# A nanobody against a peptidyl-prolyl cis-trans isomerase

The nanobody covers a surface of its target, a peptidyl-prolyl cis-trans isomerase, where strands, short helices and loops surround a hydrophobic pocket with arginines on its rim.

Target sequence: MSFGQRDYDRTKPEIDFPGETPPTELVVEDLIEGSGPAVEAGSRVQVHYVGVAWSTGEEFDASWNRGTPLPLTVGVGQVIAGWDQGLLGMKVGGRRRLEIPPHLGYGARGAGSAIGPNETLIFVCDLVSVD

Starting nanobody sequence: QVQLQESGGGLVQPGGSLRLSCAASGSTLNLYNMGWYRQDPGKGRELVALITFDGITKYAGSVKGRFTISRDNAKNTVYLEMSSLKPEDTAVYYCNAKQPKYGPLLETFWGQGTQVTVSS

In silico complex, binder last:
């Protein structure tokens, strides 16, 4: 395990925009390669993240602001499909950028006031630990 | 909160057809993304088909072209039409309703399941 049960030592990332046209499919880019076994469906993980809306460039959520990573089980529909698909293959200590088209995010419905209809999402996710 | 009840499962021969229904109560389905999942004993639930609140559908590769998900919001019901059934389709099928909860998290409601058995 690259990071034990102690404090996670990376900091909240800034999210860069790649351009003007949002993707139509899930885009996955490793910014930092992790180590150890790759995440599979059913893996219980802890993830730090920052989420930004493509259309506005504005942050709508970040676990970093709360000081604790988000616990979840990958691949079981606990999270949006872009996460269930996009976190597969991550290794502990890794940082991954996900560009999530609306059909893998919140679709035409959106989510509360921060995420409007048909929004493309950008997440940067850190895999803090795997159970 | 929504409550889901599946029906329409049973025993069918290979190549046969079934229609599963998922009736909702306690809330209307019109705001939920709906899905069908299936599960073998001792394994996790596998997504079979998804239909969004606005009617967009997605299918697992193993069922594409054979299964059709649909929704009838007036009847508060979601359907799975299954054709060209194979022994590999044998499983308990679960109806599922999802809506956003918090951050990337979804709030998820499950039905009790209905058995589909494909055997000679």
């Amino acid at each position: 395990m690259s990071f034990g049960q102690r404090d996670y030592d990376r900091t909240k990332p800034e999210i860069d925009f790649p351009g003007e046209t949002p993707p139509t499919e899930l885009v996955v880019e490793d910014l930092i390669e992790g180590s150890g076994p790759a995440v599979e469906a059913g893996s219980r993980v802890q993830v730090h993240y920052v989420g930004v809306a493509w259309s506005t460039g504005e942050e709508f959520d970040a676990s970093w602001n709360r000081g604790t990573p988000l616990p979840l089980t990958v691949g079981v529909g606990q999270v949006i499909a872009g996460w269930d698909q996009g976190l597969l293959g991550m290794k502990v200590g890794g940082r991954r950028r996900l560009e999530i088209p609306p059909h893998l995010g919140y679709g035409a419905r959106g989510a509360g006031s921060a995420i409007g209809p048909n929004e493309t999402l950008i997440f940067v996710c850190d895999l803090v630990s795997v159970d | 909160q929504v409550q889901l009840q599946e029906s329409g499962g049973g025993l069918v021969q290979p190549g046969g057809s079934l229609r599963l229904s998922c009736a909702a109560s306690g809330s209307t389905l019109n705001l939920y993304n709906m899905g069908w999942y299936r599960q073998d004993p001792g394994k996790g639930r596998e997504l079979v088909a998804l239909i969004t609140f606005d009617g967009i559908t997605k299918y697992a590769g193993s069922v594409k072209g054979r299964f059709t998900i649909s929704r009838d919001n007036a009847k508060n019901t979601v359907y799975l039409e299954m054709s060209s059934l194979k022994p590999e389709d044998t499983a308990v099928y679960y109806c599922n309703a999802k809506q956003p909860k918090y951050g990337p998290l979804l709030e998820t409601f499950w039905g009790q399941g209905t058995q589909v058995t494909v055997s000679s």

Numbering is sequential along each chain and follows no antibody scheme. At the start, Pro104 of the binder's CDR3 loop sits among target Tyr49, Leu70, Val79 and Trp83, while CDR1 and CDR2 meet the target loop bearing Ala108 and Arg109. All structures and binding changes here are computed, not measured. Each step is compared with the parent, the best design up to that point.

## 1. L29S

The predicted outcome of L29S is a gain in binding. Leu29 in CDR1 has no lasting contact with the target, whereas Ser29 forms a hydrogen bond from its backbone to target Arg109. Binder Tyr32 also settles against target Gly105 and Tyr106, bonding to the glycine's backbone, although binder Tyr102 lets go of target Arg66. Since the serine bonds through its main chain, the benefit may lie in how the loop sits. L29S is carried forward.

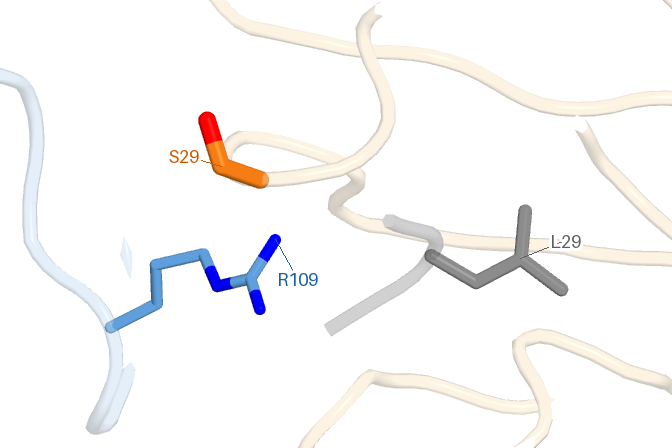
L29S beside target Arg109, with the old binder laid onto the new pose, the old side chain gray, the new one orange and target residues blue. Throughout, dashed lines are the polar contacts of just the one model drawn; only those that persist from model to model count as bonds in the text.

## 2. Y32W+G103S

Y32W+G103S is predicted to be unfavorable for binding. Trp32 in CDR1 still lies against target Gly105 and Tyr106 but lacks the tyrosine's hydrogen bond. In CDR3, Ser103 touches target Phe60 and Asp61, and trades the glycine's backbone bonds to target Asp61 and Tyr106 for one to Tyr49. Either disturbance of hydrogen bonding could be responsible, and the parent stays.

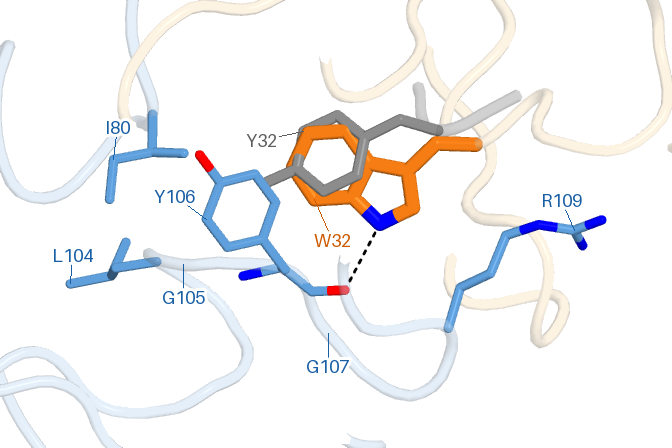
Y32W among target residues including Gly105, Tyr106 and Arg109.

## 3. N30G+Y32L

Introducing N30G+Y32L increases the binder's predicted affinity. CDR1 position 30 only grazes target Arg109, as asparagine or as glycine. Binder Leu32 gives up the tyrosine's contacts with target Gly105 and Tyr106 and rests against Arg109. Leucine may suit the arginine's aliphatic stem, and glycine may ease the turn of the loop, but their contributions cannot be separated. Both are kept.

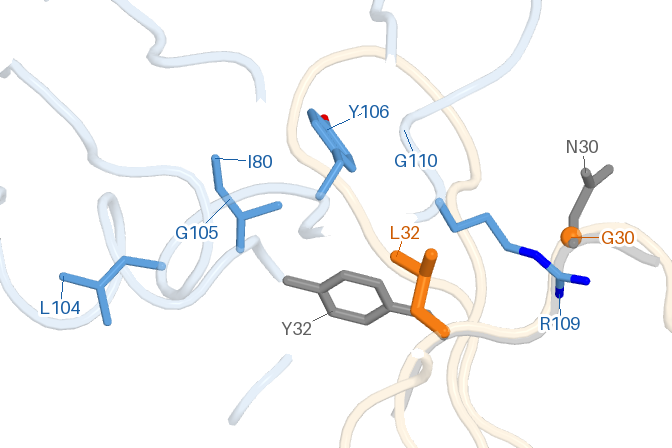
N30G+Y32L with target residues including Gly105, Tyr106 and Arg109.

## 4. G103L+L106F

The computed outcome of G103L+L106F, both in CDR3, is a loss of binding. Leu103 reaches target Phe60, Tyr106 and Ile115, and its backbone bond moves from target Tyr106 to Tyr49. Binder Phe106 preserves the leucine's contacts and also leans on target Gln78. Meanwhile, binder Lys98 loses its bond to target Gly77, and binder Tyr102 leaves target Leu70. The added bulk may shift the loop at more cost than the new packing repays. Neither mutation is kept.

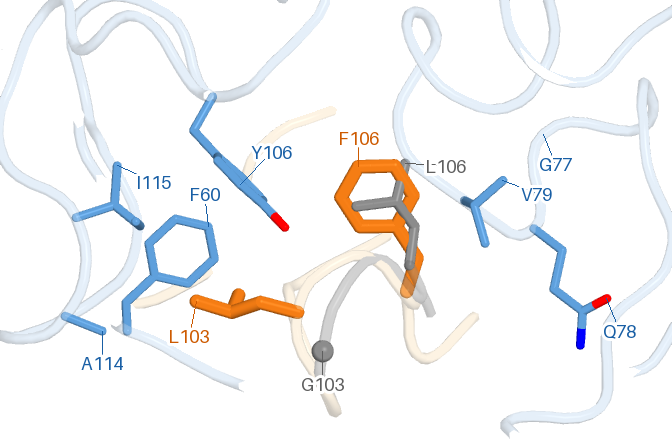
G103L+L106F with target residues including Phe60, Gln78, Tyr106 and Ile115.

## 5. L31V+F53G

L31V+F53G is unfavorable for modelled binding. Val31 in CDR1 retains the backbone bond to target Arg109. In CDR2, Gly53 has no ring to lay against that arginine, and neighboring Asp54 loses contact with target Ala108. Binder Arg71 also comes near target Arg109, bringing like charges together. Loss of the aromatic cover is a plausible cause, though the valine may contribute. The parent stands.

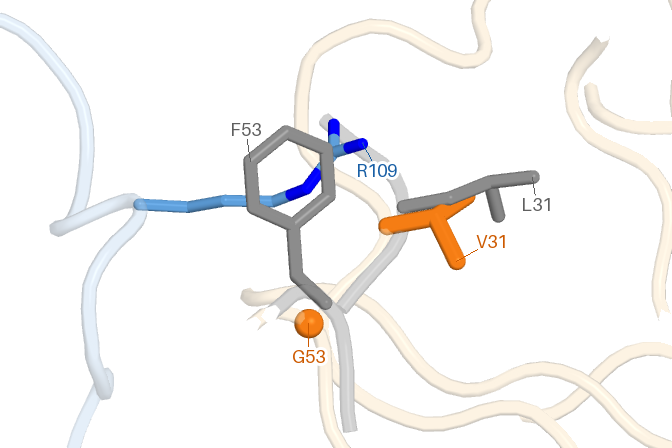
L31V+F53G beside target Arg109.

## 6. P104F

Introducing P104F sharply decreases predicted affinity. In the parent, Pro104 of CDR3 nestles among target Tyr49, Leu70, Val79 and Trp83 and shares a main-chain hydrogen bond with target Ile80. The mutant cannot be placed reliably on the target, so its contacts are unknown. A pocket suited to the compact proline ring probably cannot take phenylalanine in the same way, and the loop also loses proline's rigidity. The proline stays.

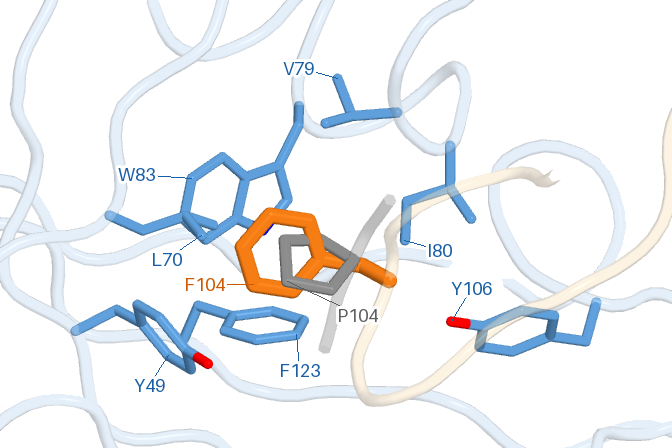
P104F with target residues including Tyr49, Leu70, Val79 and Trp83.

## 7. L31A

The expected outcome of L31A is no real change in binding. Ala31 barely reaches target Arg109, but the backbone bond formerly made by Leu31 now comes from binder Gly30. Binder Leu32 and Phe53 gain contacts with target Tyr106 and Ala108, respectively. CDR1 seems able to rearrange around the missing side chain, and the parent is retained.

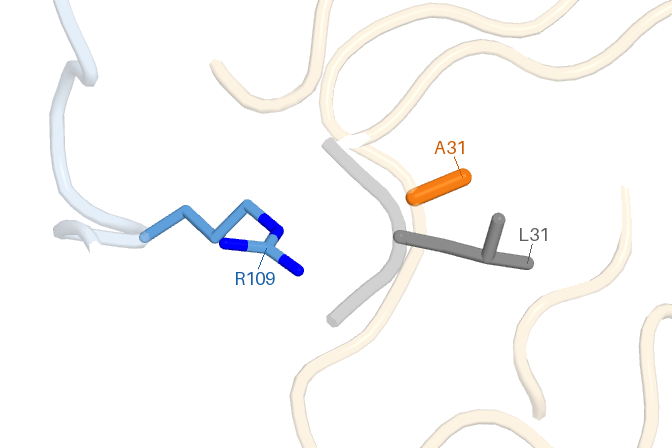
L31A beside target Arg109.

## 8. S29F+L31I

S29F+L31I is predicted to be strongly unfavorable for binding. Both CDR1 positions lose their backbone bonds to target Arg109: Phe29 finds no stable partner, and Ile31 merely rests against the arginine. Binder Leu32 also leaves Arg109, and binder Asp54 leaves target Ala108. The pair appears to loosen the hold on this whole target loop, though neither mutation can be blamed alone. Both are dropped.

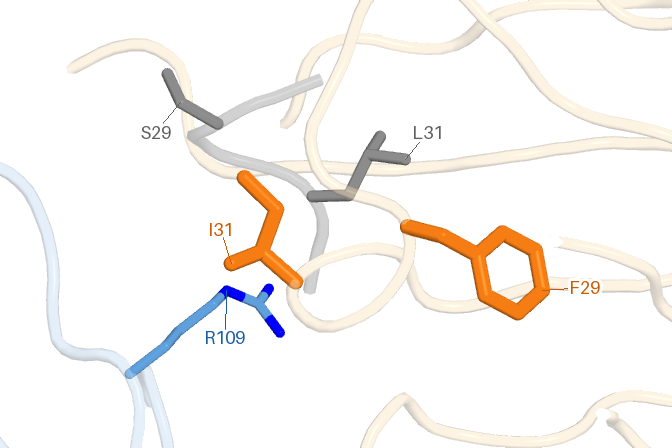
S29F+L31I beside target Arg109.

## 9. L106Q

Introducing L106Q lowers the computed affinity. Like the leucine, Gln106 in CDR3 pairs its backbone with target Gln78 and touches Val79 and Ile80. It adds hydrogen bonds to the target backbone at Gly77 and Val79, but binder Lys98 and Ser29 lose theirs to target Gly77 and Arg109, respectively. The new bonds may not repay the cost of stripping water from an amide beside nonpolar side chains. Leucine is retained.

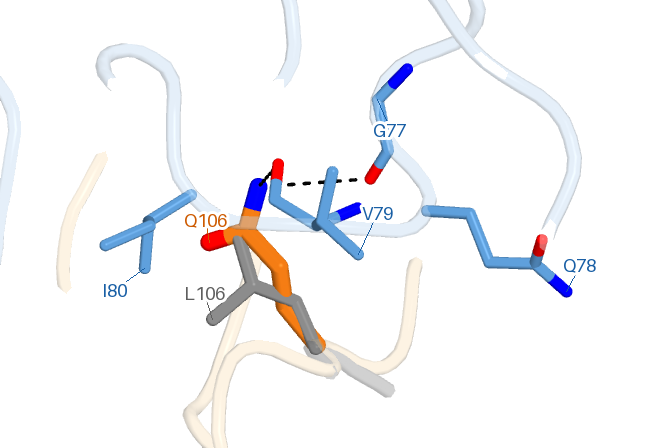
L106Q with target Gly77, Gln78, Val79 and Ile80.

## 10. Y102K

The predicted outcome of Y102K is essentially unchanged binding. In the current parent, Tyr102 of CDR3 bonds to target Arg66 and lies against both it and Leu70. Lys102 gives up these contacts and places a positive charge near the arginine. The contacts do not explain this tolerance, although water at the rim could screen the repulsion. The mutation is not adopted.

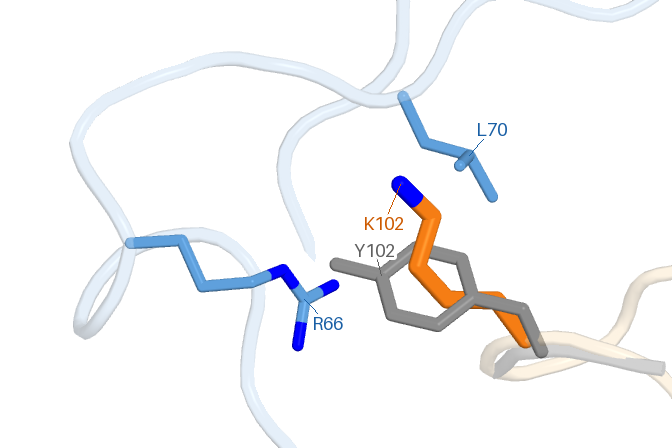
Y102K with target Arg66 and Leu70.

## 11. Y102L

Y102L is neutral for modelled binding. Binder Leu102 touches target Arg66 without a hydrogen bond, and binder Leu106 gains contact with target Gln78. Together with the lysine variant, this suggests that neither the tyrosine's ring nor its hydroxyl is essential. The parent remains.

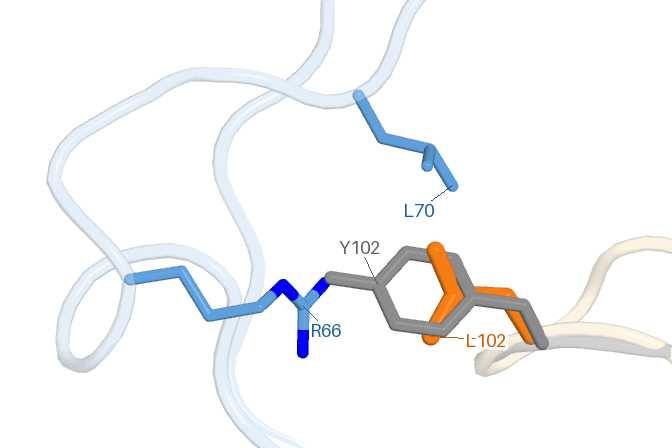
Y102L with target Arg66 and Leu70.

## 12. L31F

Introducing L31F raises the predicted affinity. Phe31 in CDR1 only brushes target Arg109, which now bonds to the backbone of binder Gly30 in place of positions 29 and 31. Binder Leu32 gains contact with target Tyr106, and binder Phe53 with target Ala108. The neutral L31A produces the same new contacts, so they do not explain the gain; the ring may help shape the loop itself. L31F joins the parent.

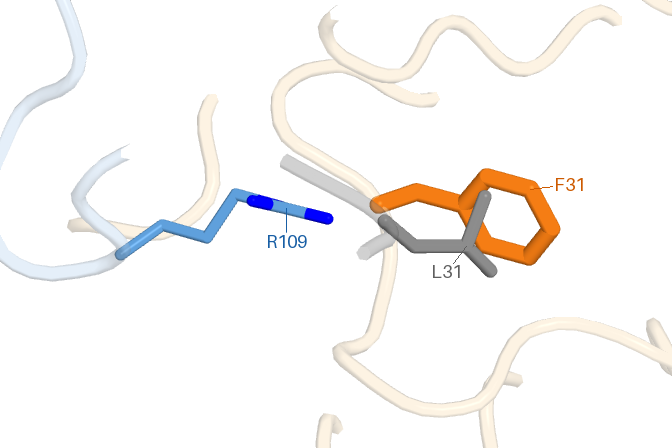
L31F beside target Arg109.

## 13. G103Y+L105Y

The computed outcome of G103Y+L105Y, both in CDR3, is no appreciable change in binding. Tyr103 spreads over target Phe60, Asp61, Tyr106, Ala111 and Ile115, exchanging the glycine's bonds to target Asp61 and Tyr106 for bonds to Tyr49 and Ala111. Binder Tyr105 keeps contact with target Leu70, adds Gln78 and Val79, and bonds to the backbone of Pro71. The wider footprint may be offset by the cost of fitting two rings, or one mutation may cancel the other. Neither is carried forward.

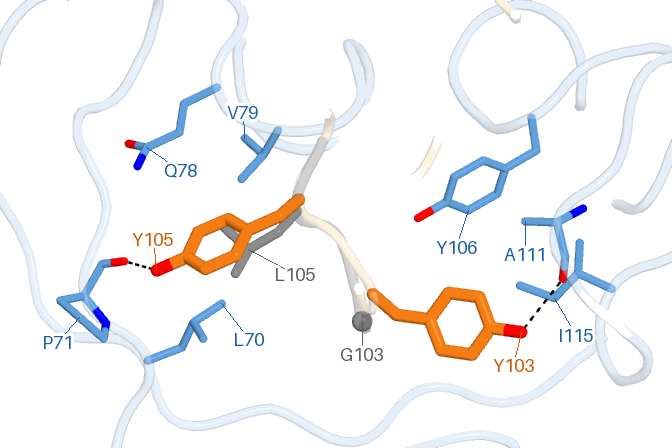
G103Y+L105Y with target residues including Leu70, Pro71, Tyr106 and Ala111.

## 14. D54I

D54I is expected to be highly unfavorable for binding. Asp54 in CDR2 touches target Ala108 and forms a hydrogen bond to its backbone. Ile54 keeps the touch, but its hydrocarbon side chain cannot make the bond. Binder Gly30 and Pro100 also lose their contacts with target Arg109, suggesting that the aspartate helps align this target loop with the other CDRs. Aspartate stays.

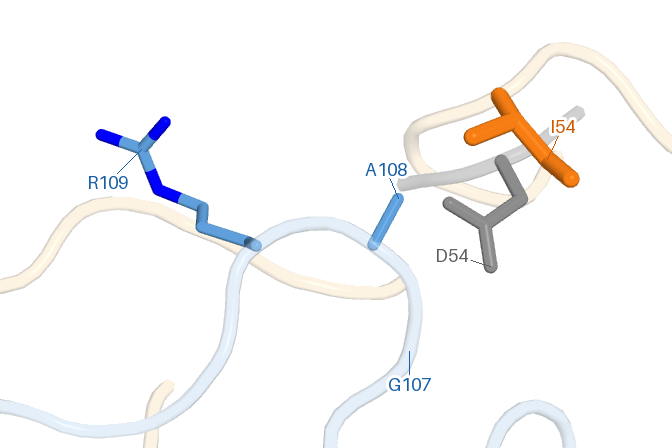
D54I with target Gly107, Ala108 and Arg109.

## 15. K98S

Introducing K98S increases the modelled affinity. Lys98, at the base of CDR3, touches target Gly77 and bonds to its backbone, whereas Ser98 makes no persistent target contact. The contacts do not account for the gain, though confining a long, charged side chain may cost more than its bond returns. K98S is kept.

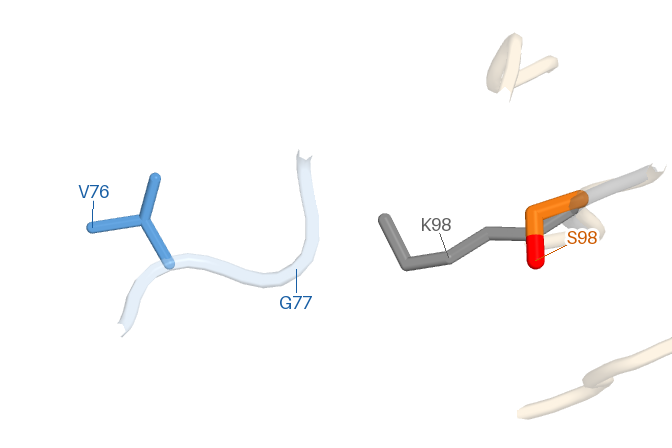
K98S with target Val76 and Gly77.

## What the target asks of a binder

The best design carries L29S+N30G+L31F+Y32L+K98S. It is predicted to bind far better than the starting nanobody, and its interface is modelled with confidence.

Final sequence: QVQLQESGGGLVQPGGSLRLSCAASGSTSGFLNMGWYRQDPGKGRELVALITFDGITKYAGSVKGRFTISRDNAKNTVYLEMSSLKPEDTAVYYCNASQPKYGPLLETFWGQGTQVTVSS

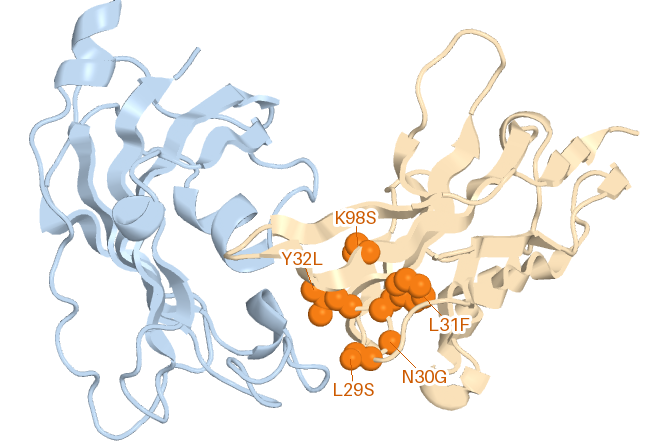
The final complex, with the target pale blue, the binder pale orange and side chains that differ from the start as orange spheres.

The predictions favor a CDR3 that places a compact proline at position 104 in the hydrophobic pocket and a nonpolar leucine at 106 beside target Val79 and Ile80, with both residues bonded to the target's main chain. Binder Pro100 and Leu105 add nonpolar contact, and Gly103 bonds to target Asp61 and Tyr106. Larger residues at binder position 103, tried only alongside other mutations, bring no predicted gain. Position 102 tolerates tyrosine, lysine or leucine, and position 98 does better with serine than with lysine.

Around target Ala108 and Arg109, the predictions favor a binder with hydrogen-bonding Asp54, aromatic Phe53 and a CDR1 backbone that reaches the arginine, here in a loop carrying Ser29, Phe31 and the jointly introduced Gly30 and Leu32. They disfavor phenylalanine at binder position 104, isoleucine at 54, glutamine at 106, and CDR1 changes that leave target Arg109 without its backbone partners. On this surface, extra contacts alone are a poor guide to predicted affinity.